The starting design is an antibody Fv set against a four-helix bundle copper-binding protein from Pseudomonadota. Every structure and binding effect described here is inferred by computation, not observed.

Target: MTTTANPYQACIDACNACVIACNECFAGCLKEDDPKMMARCMALDVDCAAICSLSVGAMARNSEMAKHFCRLCSEICLACANECAHHQHDHCVRCAETCRACSKACLAMVN

Starting design: VH: EVQLQESGTELVKPGASVKISCKASGYTSTKYFMHWVKQRPEQGLEWIGYIYLKSGLLKYNEKFKVKATLTADQSSSTAYMQLNSLTSEDSAVYFCKRNKKSNSGIEYWGQGTTLTVSS VL: DIELTQSPSSLSASLGGKVTITCKASQDIHDELGWYQHKPGKGPRLLIHYASTLAPGIPSRFRGSGSGRDYSFSISNLEGGDIATYYCLQYYDSYTFGGGTKLEIK

Predicted complex (target, then binder):
């Protein structure tokens, strides 16, 4: 008896972690004293969580569009990671770490 | 008050390696990014990369990705930059820098480490 | 990679005068731009961050403005202590310094 591992499973796991980290980062950014300086970080958190969630669904269905979503997800996650790493808050640094890993995992699915 | 103390001036031969340190004192949290900046009189300022002391999260300027290796020791609040395969182009003053708080506009800079690469 | 084109490369001006330095980015950097003063033998000093916000302790005769790709920095009422090299820095994506502007005062 043999089972075939889902070739997307590692990327699905990374995207799910990224959804959580980006939403936690958004909530943390809302509590900061200078929301104007956090605005770009928060905006990218929303976009990153959304594309990661969409990509998980597409990968789970083995959608013909899955690789297109992963390409965009990789780009958005990298942008989110770079912006979050400007901020010395634990929620931003954790988000940056998670999004950078997710970007790499998504890019591997496209190449 | 946070102070950044860099290791002293270095005179090294081409082809060697050097490891520059930057020790933070005064406020010893590891929740900060340490940045490294190269300064040459004719070429100006160049950003090398950063490391988050608590987790080791890194980013490099692509130009320096092979030349420099950034590390940190959380227990001593010390960041390190190793420069490999030294040439005369690496002769410069190297600064470490951190921010007091995100978006505060308050920065702490080391005194600078002068590296001279000569035969 | 984001390029910054800083102009001019050098300036000469009189005490009490005003100078303006420009910095143009290769793409929109969403106001994530700083201005630094650098004097020999010292570390760089942040003057302005987020394009137009004065750093703490910096006098209001230093000003930053601009948005998108096009940014300006001015010093009014020039003093001898303003002799330095000035740099813009973008931090929107990675970190890139402009080429610098050497300021001399006659």
């Amino acid at each position: 008896m043999t089972t075939t591992a889902n070739p997307y499973q590692a990327c699905i796991d990374a995207c799910n972690a990224c959804v959580i980290a980006c939403n936690e980062c958004f909530a943390g950014c809302l509590k900061e004293d200078d929301p104007k300086m956090m605005a770009r970080c928060m905006a990218l958190d929303v976009d990153c969580a959304a594309i990661c969630s969409l990509s998980v669904g597409a990968m789970a269905r083995n959608s013909e569009m899955a690789k297109h979503f992963c390409r965009l997800c990789s780009e958005i996650c990298l942008a989110c990671a770079n912006e979050c790493a400007h901020h010395q808050h634990d929620h931003c640094v954790r988000c940056a770490e998670t999004c950078r890993a997710c970007s790499k995992a998504c890019l591997a699915m496209v190449n | 008050e946070v102070q950044l103390q860099e290791s002293g001036t270095e005179l090294v031969k081409p082809g060697a390696s050097v490891k520059i340190s930057c020790k933070a004192s005064g406020y010893t949290s590891t929740k900060y990014f340490m940045h490294w900046v190269k300064q040459r009189p004719e070429q100006g300022l160049e950003w090398i990369g950063y490391i988050y002391l608590k987790s080791g999260l890194l980013k490099y300027n692509e130009k320096f990705k092979v030349k420099a290796t950034l590390t940190a020791d959380q227990s001593s609040s010390t960041a390190y930059m190793q420069l490999n395969s030294l040439t005369s182009e690496d002769s410069a003053v190297y600064f470490c820098k951190r921010n007091k708080k995100s978006n505060s506009g308050i920065e702490y800079w080391g005194q600078g480490t002068t590296l001279t690469v000569s035969s | 990679d984001i390029e910054l084109t800083q102009s001019p490369s050098s300036l000469s001006a009189s005490l009490g005068g005003k100078v303006t330095i420009t910095c143009k980015a290769s793409q929109d950097i969403h106001d994530e731009l700083g201005w630094y003063q650098h004097k020999p033998g010292k570390g760089p000093r942040l003057l302005i961050h987020y394009a137009s916000t004065l750093a703490p302790g910096i006098p209001s005769r230093f000003r930053g403005s601009g948005s998108g790709r096009d940014y300006s920095f001015s010093i009014s009422n020039l003093e001898g202590g303003d002799i330095a090299t000035y740099y813009c820095l973008q931090y929107y994506d990675s970190y890139t310094f402009g080429g610098g502007t050497k300021l001399e005062i006659k």

Heavy- and light-chain residues carry H: and L:, numbered sequentially along each chain; target residues have no prefix. The Fv covers the His87–His89 loop and neighboring helices. Its heavy chain reaches Gln88, Asp90, Val93, Glu97 and Arg100, while its light chain meets Met37, Arg40, Asn82 and His86. This is the first working design, the baseline until a variant surpasses it.

What is the call on H:Phe33Arg + H:Asn103Ser + L:Glu32Tyr: keep, cut or indifferent? Cut; predicted binding worsens sharply. Originally H:Phe33 in CDR-H1 rests against Ala85, Gln88 and Val93, H:Asn103 hydrogen-bonds to His87, and L:Glu32 sits near the like-charged Glu83. The variant cannot be placed reliably, but a charged arginine plausibly suits that partly nonpolar patch poorly.

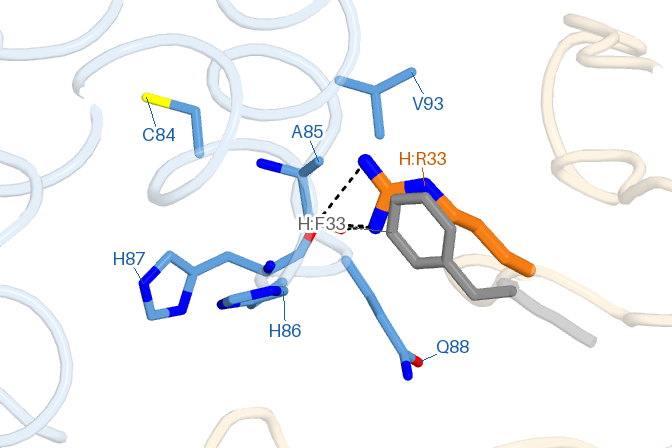
H:Phe33Arg beside Ala85, Gln88 and Val93, with the old side chain gray, the new one orange and target residues blue. Here and below, any dashes link polar atoms that lie close in one sampled model; only those that persist from model to model count as bonds in the text.

Where does H:Lys31Tyr + H:Tyr52Met stand against the working design? Far behind in predicted binding, with no dependable pose. The mutations remove the charge that pairs H:Lys31 with Asp90 and the CDR-H2 ring lying on Val93. Either loss could matter.

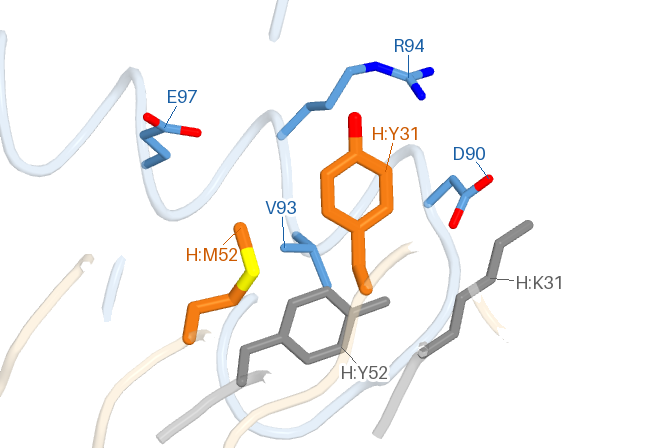
H:Lys31Tyr and H:Tyr52Met near Asp90, Val93, Arg94 and Glu97.

Is H:Tyr32Asn + L:His49Tyr + L:Tyr91His positive, negative or null for affinity? Strongly negative, by prediction. H:Tyr32 only grazes Gln88, framework residue L:His49 only grazes Met37, and L:Tyr91 bonds to His86 through its backbone. The variant's placement is uncertain, and these contacts do not explain so large a drop.

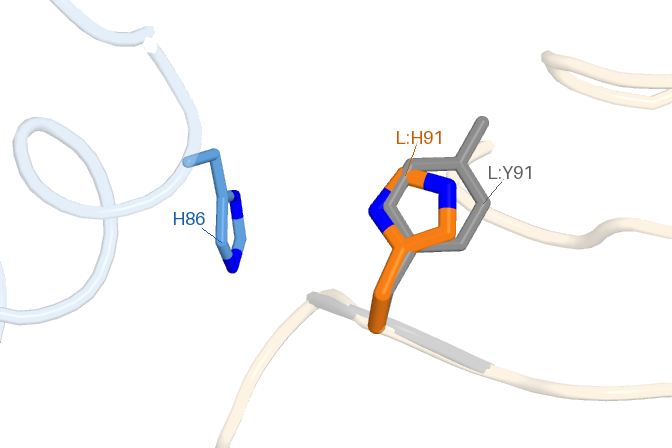
L:Tyr91His beside His86, overlaid on the earlier design's pose.

Does H:Tyr52Phe + H:Ser55Val + H:Asn103His strengthen or weaken the complex? It is predicted to weaken it greatly, leaving no trustworthy pose. Phenylalanine retains the ring that meets Val93, but valine cannot make H:Ser55's hydrogen bond to Glu97. Histidine may also crowd the spot where H:Asn103 meets Met37 and His87.

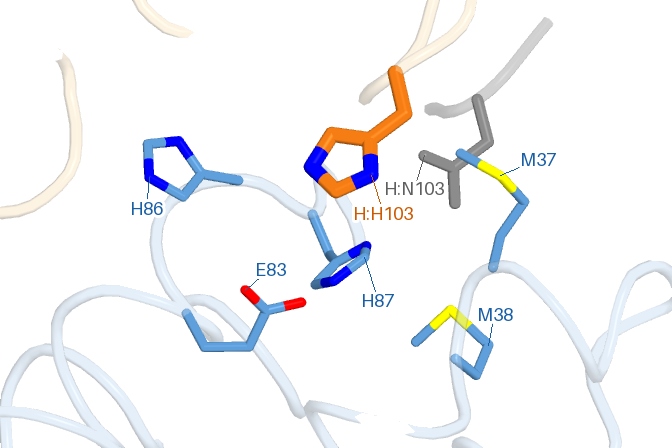
H:Asn103His among Met37, Met38, Glu83, His86 and His87.

Keep or cut H:Tyr32Val + H:Phe33Gly + H:Leu57Phe? Cut; computed binding falls steeply and the pose becomes unreliable. The variant alters a marginal Gln88 contact and enlarges the leucine resting on Glu97. The likelier cause is glycine, which leaves nothing to cover Ala85 and Val93.

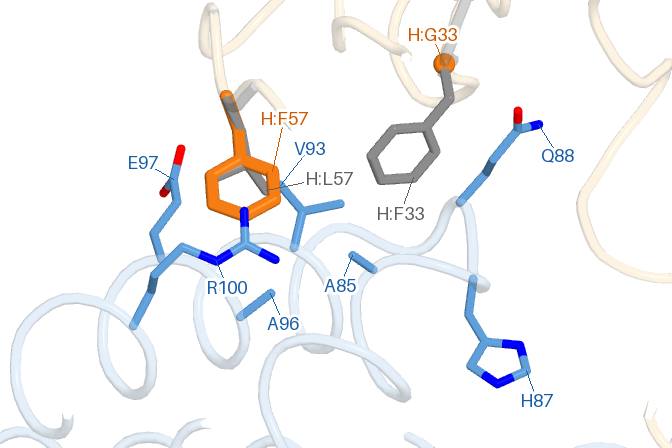
H:Leu57Phe and H:Phe33Gly near Ala85, Gln88, Val93, Glu97 and Arg100, overlaid on the earlier design's pose.

How does H:Tyr32Arg + H:Phe33Tyr compare with the working design? It is predicted to fall behind. H:Arg32 leans on Gln88 and H:Tyr33 keeps the ring's three neighbors, but the backbone hydrogen bond from position 33 to Gln88 disappears. H:Leu58 also loses its backbone bond to Arg100, and H:Lys59 comes near that like charge. The lost bonds may outweigh the added packing.

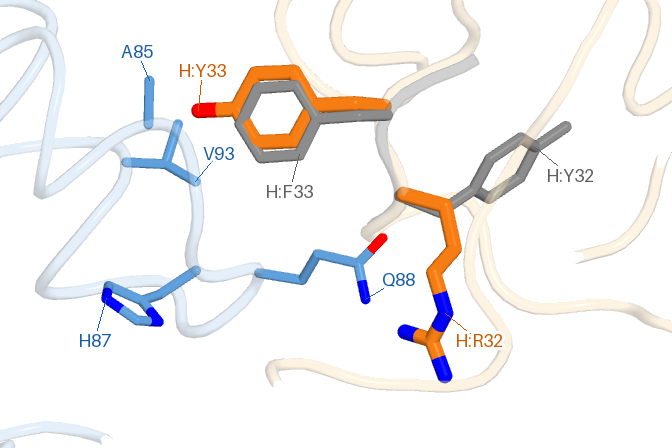
H:Phe33Tyr and H:Tyr32Arg with Ala85, His87, Gln88 and Val93.

How does H:Leu57Phe + L:Glu32Tyr + L:Tyr50Trp rate for affinity? Positive, according to the prediction, and it becomes the working design. Where leucine touched only Glu97, H:Phe57 spreads across Val93, Ala96, Glu97 and Arg100. In CDR-L1, L:Tyr32 replaces a likely repulsion with a hydrogen bond to Glu83 and nestles against Arg40 and His86. L:Trp50 meets Lys36 instead of Met37. Broader packing and charge relief probably both help, though the credit cannot be divided. Two of these mutations appeared in earlier losing variants, so a combination's result need not apply to each member.

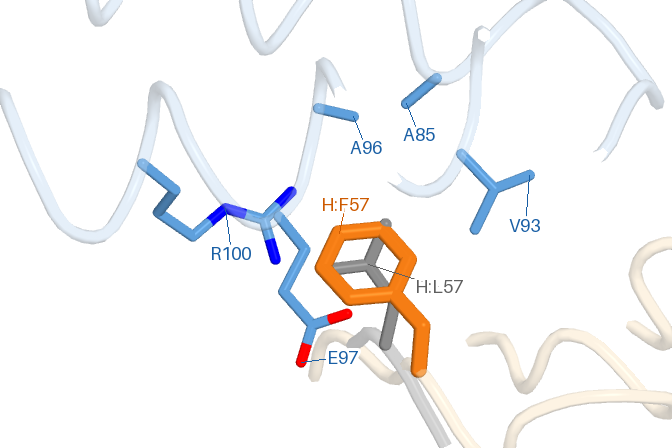
H:Leu57Phe with Ala85, Val93, Ala96, Glu97 and Arg100.

Does L:Tyr91Trp + L:Asp93Thr + L:Tyr95Arg tighten or loosen the complex? Neither, in the model, so it is not carried forward. In CDR-L3, tryptophan preserves the packing and backbone bond to His86, and threonine preserves the hydrogen bond to Asn82. Arginine gives up only a faint His86 contact. Much the same interactions survive with different side chains.

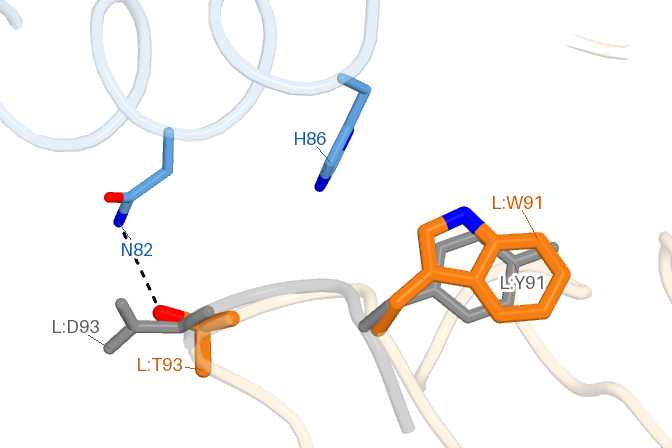
L:Tyr91Trp and L:Asp93Thr beside Asn82 and His86.

What is the call on H:Lys54Asn + H:Asn99Thr + H:Ser102Gln? Cut; binding is expected to worsen. H:Thr99 retains the backbone bond to Gln88, and H:Gln102 turns a glancing contact into packing on His86 and His87, with a bond to the His86 backbone. However, position 54 trades its Asp90 salt bridge for a neutral hydrogen bond, and H:Tyr50 and H:Lys59 let go of Arg100. These losses seem to outweigh the gains, even a new L:Asp93–Arg100 salt bridge.

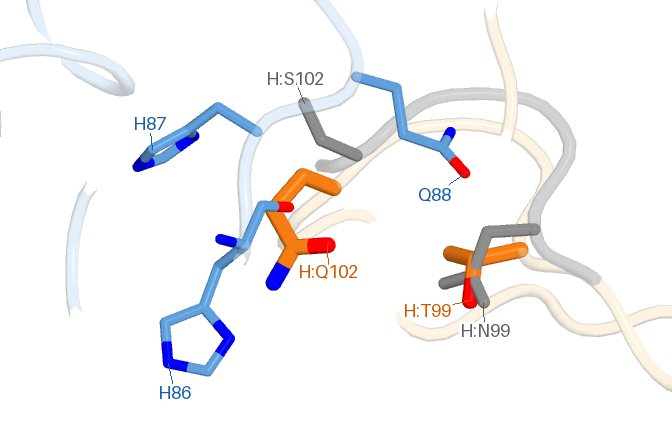
H:Ser102Gln and H:Asn99Thr beside His86, His87 and Gln88.

Where does H:Phe33Gly + L:Trp50Tyr stand? Far behind the working design in predicted binding, without a settled pose. Tyrosine replaces the tryptophan on Lys36, but the starting design bound in a definite pose in the model with that same tyrosine. Suspicion therefore falls on removing the H:Phe33 ring from Ala85, Gln88 and Val93.

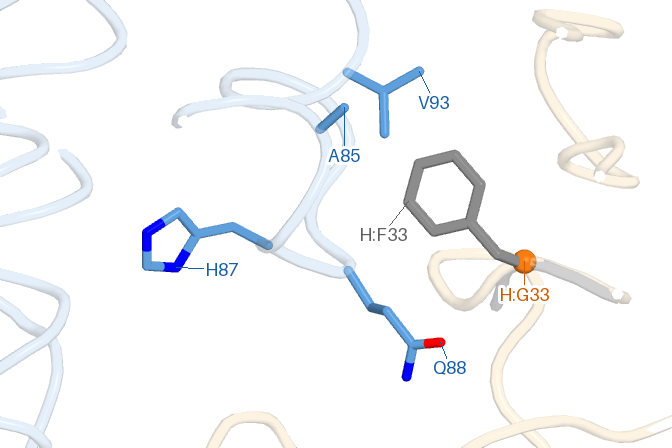
H:Phe33Gly near Ala85, His87, Gln88 and Val93, overlaid on the earlier design's pose.

Is H:Tyr52Arg + H:Lys101Tyr positive, negative or null for affinity? Negative, the computation suggests. H:Arg52 stays on Val93, converts a hydrogen bond with Asp90 into a salt bridge and bonds to the Gln88 backbone. H:Tyr101 reaches Met37, where lysine only brushed Gln88. Yet H:Phe33 loses Ala85 and its Gln88 bond, and H:Tyr50 loses Arg100. The new contacts may come at the expense of more valuable ones.

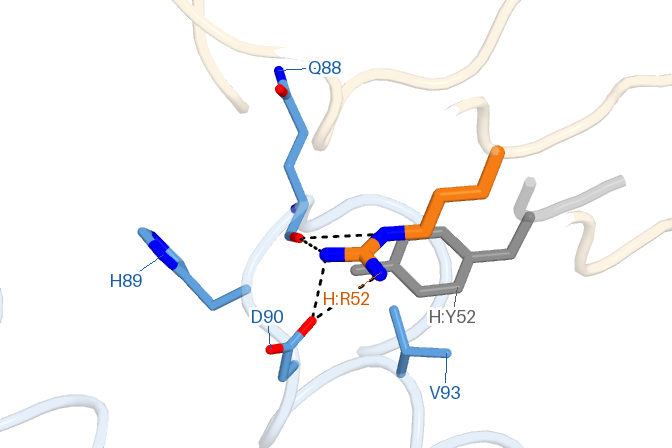
H:Tyr52Arg with Gln88, His89, Asp90 and Val93.

Does H:Phe33Met + H:Tyr50Gly + H:Lys54Arg strengthen or weaken the complex? It weakens it greatly in the prediction, and no clear pose emerges. Arginine retains the charge facing Asp90, but two rings go: one over Ala85 and Val93, the other bearing the hydroxyl bonded to Arg100. Flexible methionine and tiny glycine probably cannot fill that space.

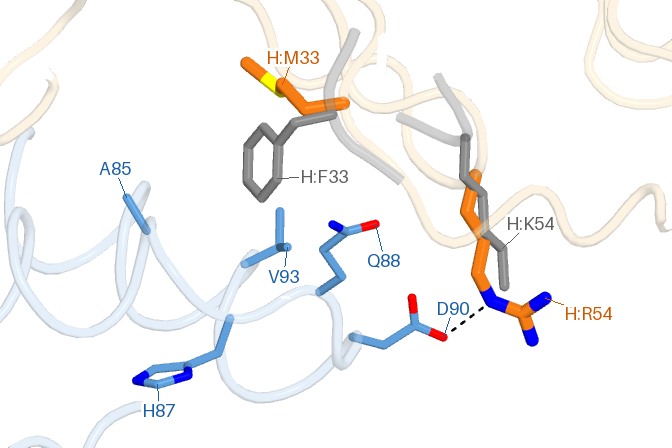
H:Phe33Met and H:Lys54Arg near Ala85, Gln88, Asp90 and Val93.

Keep or cut H:Leu58Ile + L:Tyr32Met? Cut; modelled binding declines. L:Met32 still touches His86 but loses Arg40 and Glu83, having no hydroxyl to offer the carboxylate. H:Ile58 no longer bonds to Arg100 through its backbone, and H:Tyr50 and H:Lys59 also release that arginine. Both chains lose contacts, so either mutation could be responsible.

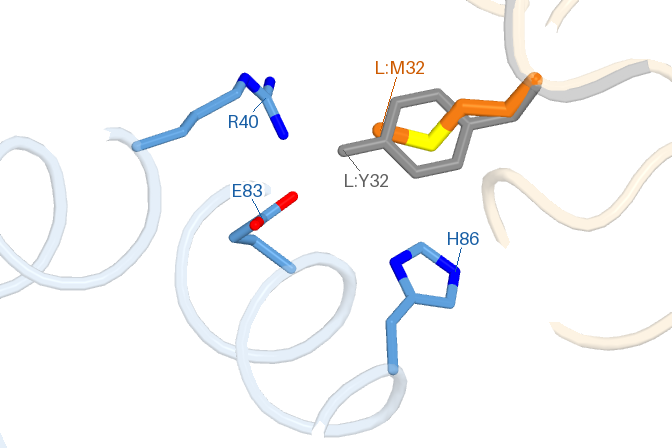
L:Tyr32Met with Arg40, Glu83 and His86, the earlier binder overlaid on the new pose.

How does H:Ser55Ala + H:Lys100Asn + H:Asn103Thr compare with the working design? Its predicted binding trails far behind, and its placement is doubtful. H:Ser55 and H:Lys100 only skim Val93 and Gln88, whereas H:Asn103 in CDR-H3 lies against Asp34 and Met37. Branched threonine may fit there poorly, though position 103 is never changed alone.

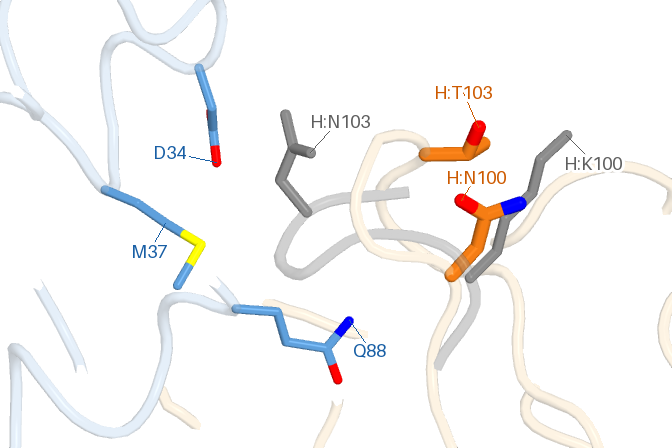
H:Asn103Thr and H:Lys100Asn near Asp34, Met37 and Gln88, overlaid on the earlier design's pose.

How does L:His30Ser + L:Leu33Val + L:Tyr91Leu rate for affinity? Positive, as computed, making it the new working design. Positions 30 and 33 have no lasting target contact before or after, and L:Leu91 keeps the backbone bond to His86 while giving up packing there. Elsewhere H:Tyr50 gains Ala85, H:Ser102 gains His87 and L:Tyr92 bonds to Arg40 through its backbone, while some contacts with Asp90 and Val93 fade. Smaller side chains may let the Fv settle differently, but the contacts offer no clear explanation.

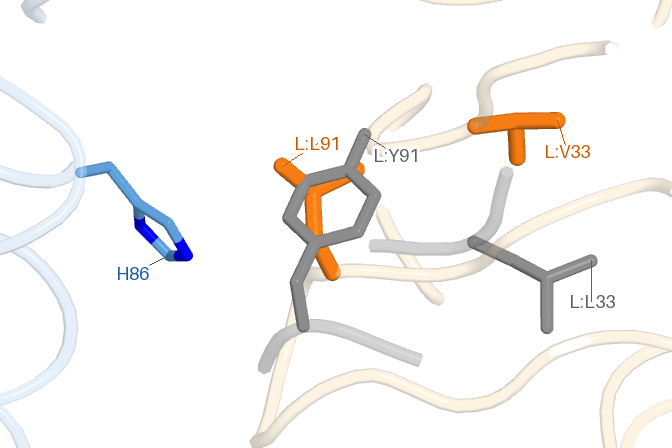
L:Tyr91Leu and L:Leu33Val with His86.

Does H:Tyr52Phe + L:Thr53Arg tighten or loosen the complex? It is predicted to tighten it, and both mutations are carried forward. H:Phe52 stays on Val93, shedding a hydroxyl that no longer bonds to Asp90. In CDR-L2, where threonine made no lasting contact, L:Arg53 forms a salt bridge with Asp34 and lies against Met37. That added reach is the likelier source of the gain, although the two are not separated.

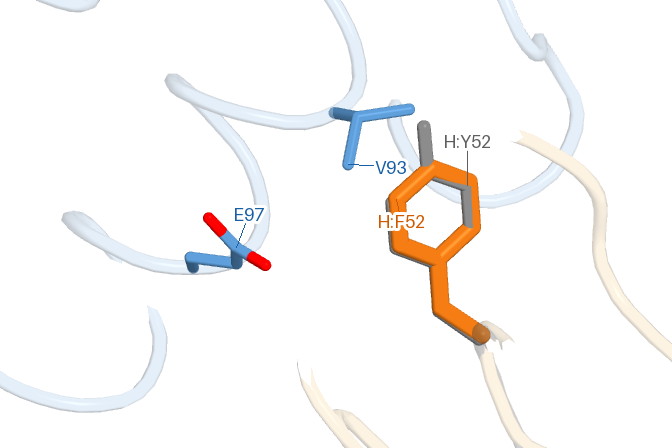
H:Tyr52Phe beside Val93 and Glu97.

What is the call on H:Phe57Glu + H:Leu58Phe + L:Leu91Lys? Cut; expected binding drops sharply, with no credible pose. Glutamate removes the ring covering Ala96, Glu97 and Arg100 and could repel Glu97. The other mutations may disturb the backbone bonds from H:Leu58 to Arg100 and from L:Leu91 to His86.

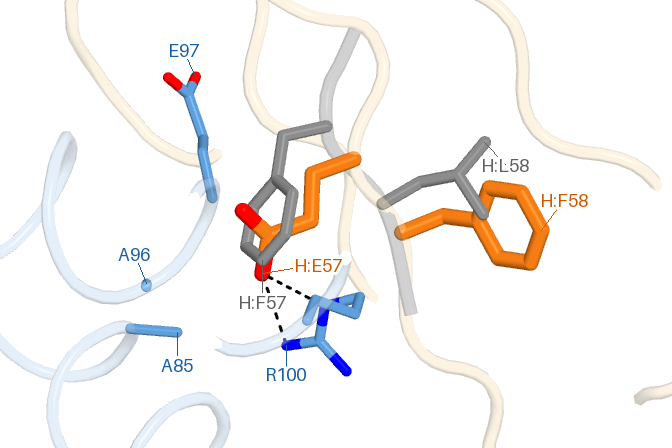
H:Phe57Glu and H:Leu58Phe near Ala85, Ala96, Glu97 and Arg100.

Where does H:Phe57Gly + L:Tyr32Lys + L:Leu91Ile stand against the working design? Far behind in predicted binding, and its pose is unresolved. Glycine uncovers the Ala96 patch, while lysine removes the ring and hydroxyl at Glu83 and brings a positive charge near Arg40. Isoleucine adds branching beside the backbone bond to His86. Losing both rings is the most plausible cause.

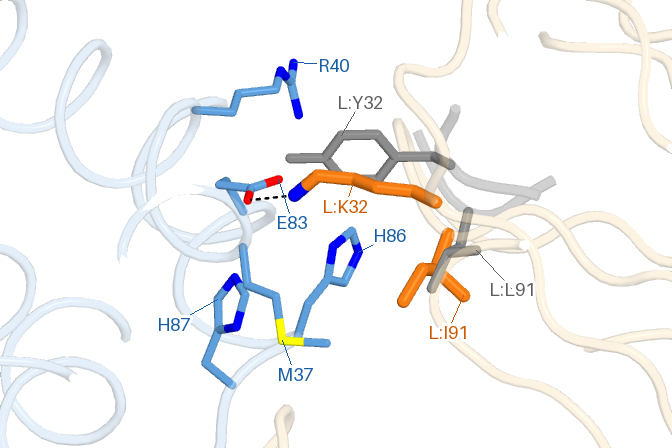
L:Tyr32Lys and L:Leu91Ile near Met37, Arg40, Glu83, His86 and His87.

The best design overall carries H:Tyr52Phe + H:Leu57Phe + L:His30Ser + L:Glu32Tyr + L:Leu33Val + L:Tyr50Trp + L:Thr53Arg + L:Tyr91Leu. It is predicted to bind far better than the start, with a confidently modelled interface.

Final design: VH: EVQLQESGTELVKPGASVKISCKASGYTSTKYFMHWVKQRPEQGLEWIGYIFLKSGFLKYNEKFKVKATLTADQSSSTAYMQLNSLTSEDSAVYFCKRNKKSNSGIEYWGQGTTLTVSS VL: DIELTQSPSSLSASLGGKVTITCKASQDISDYVGWYQHKPGKGPRLLIHWASRLAPGIPSRFRGSGSGRDYSFSISNLEGGDIATYYCLQLYDSYTFGGGTKLEIK

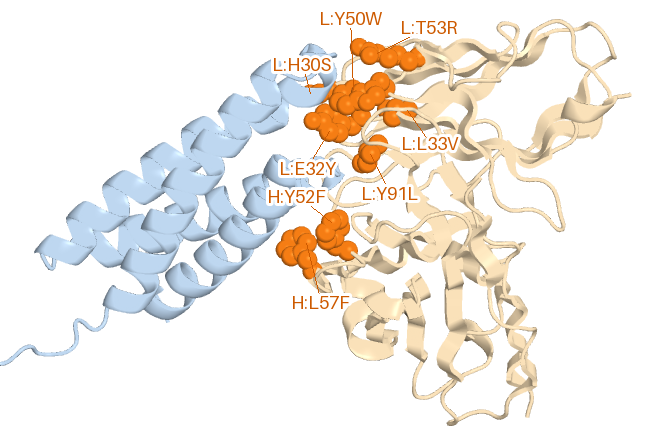
The whole final complex, with the target pale blue, the binder pale orange and side chains that differ from the start as orange spheres.

For this target, the predictions favor aromatic cover along the helices: H:Phe33 over Ala85, Gln88 and Val93, a ring at H:52 on Val93, and H:Phe57 across Ala96, Glu97 and Arg100. L:Tyr32 suits Arg40, Glu83 and His86 by supplying both a ring and a hydrogen bond. Around these, the favored design pairs opposite charges: H:Lys31 with Asp90, L:Arg53 with Asp34 and L:Asp31 with Lys36. It also keeps small polar residues at H:55, H:102 and H:103, and backbone bonds to His86, Gln88 and Arg100. L:91 can hold its His86 bond with either an aromatic residue or leucine.

The predictions disfavor replacing H:Phe33 or H:Asn103, stripping the rings from H:57 or L:32, placing acids beside Glu83 or Glu97, and adding contacts at the cost of the hold on Gln88 and Arg100. Because every variant combines mutations, these preferences for individual positions remain inferences.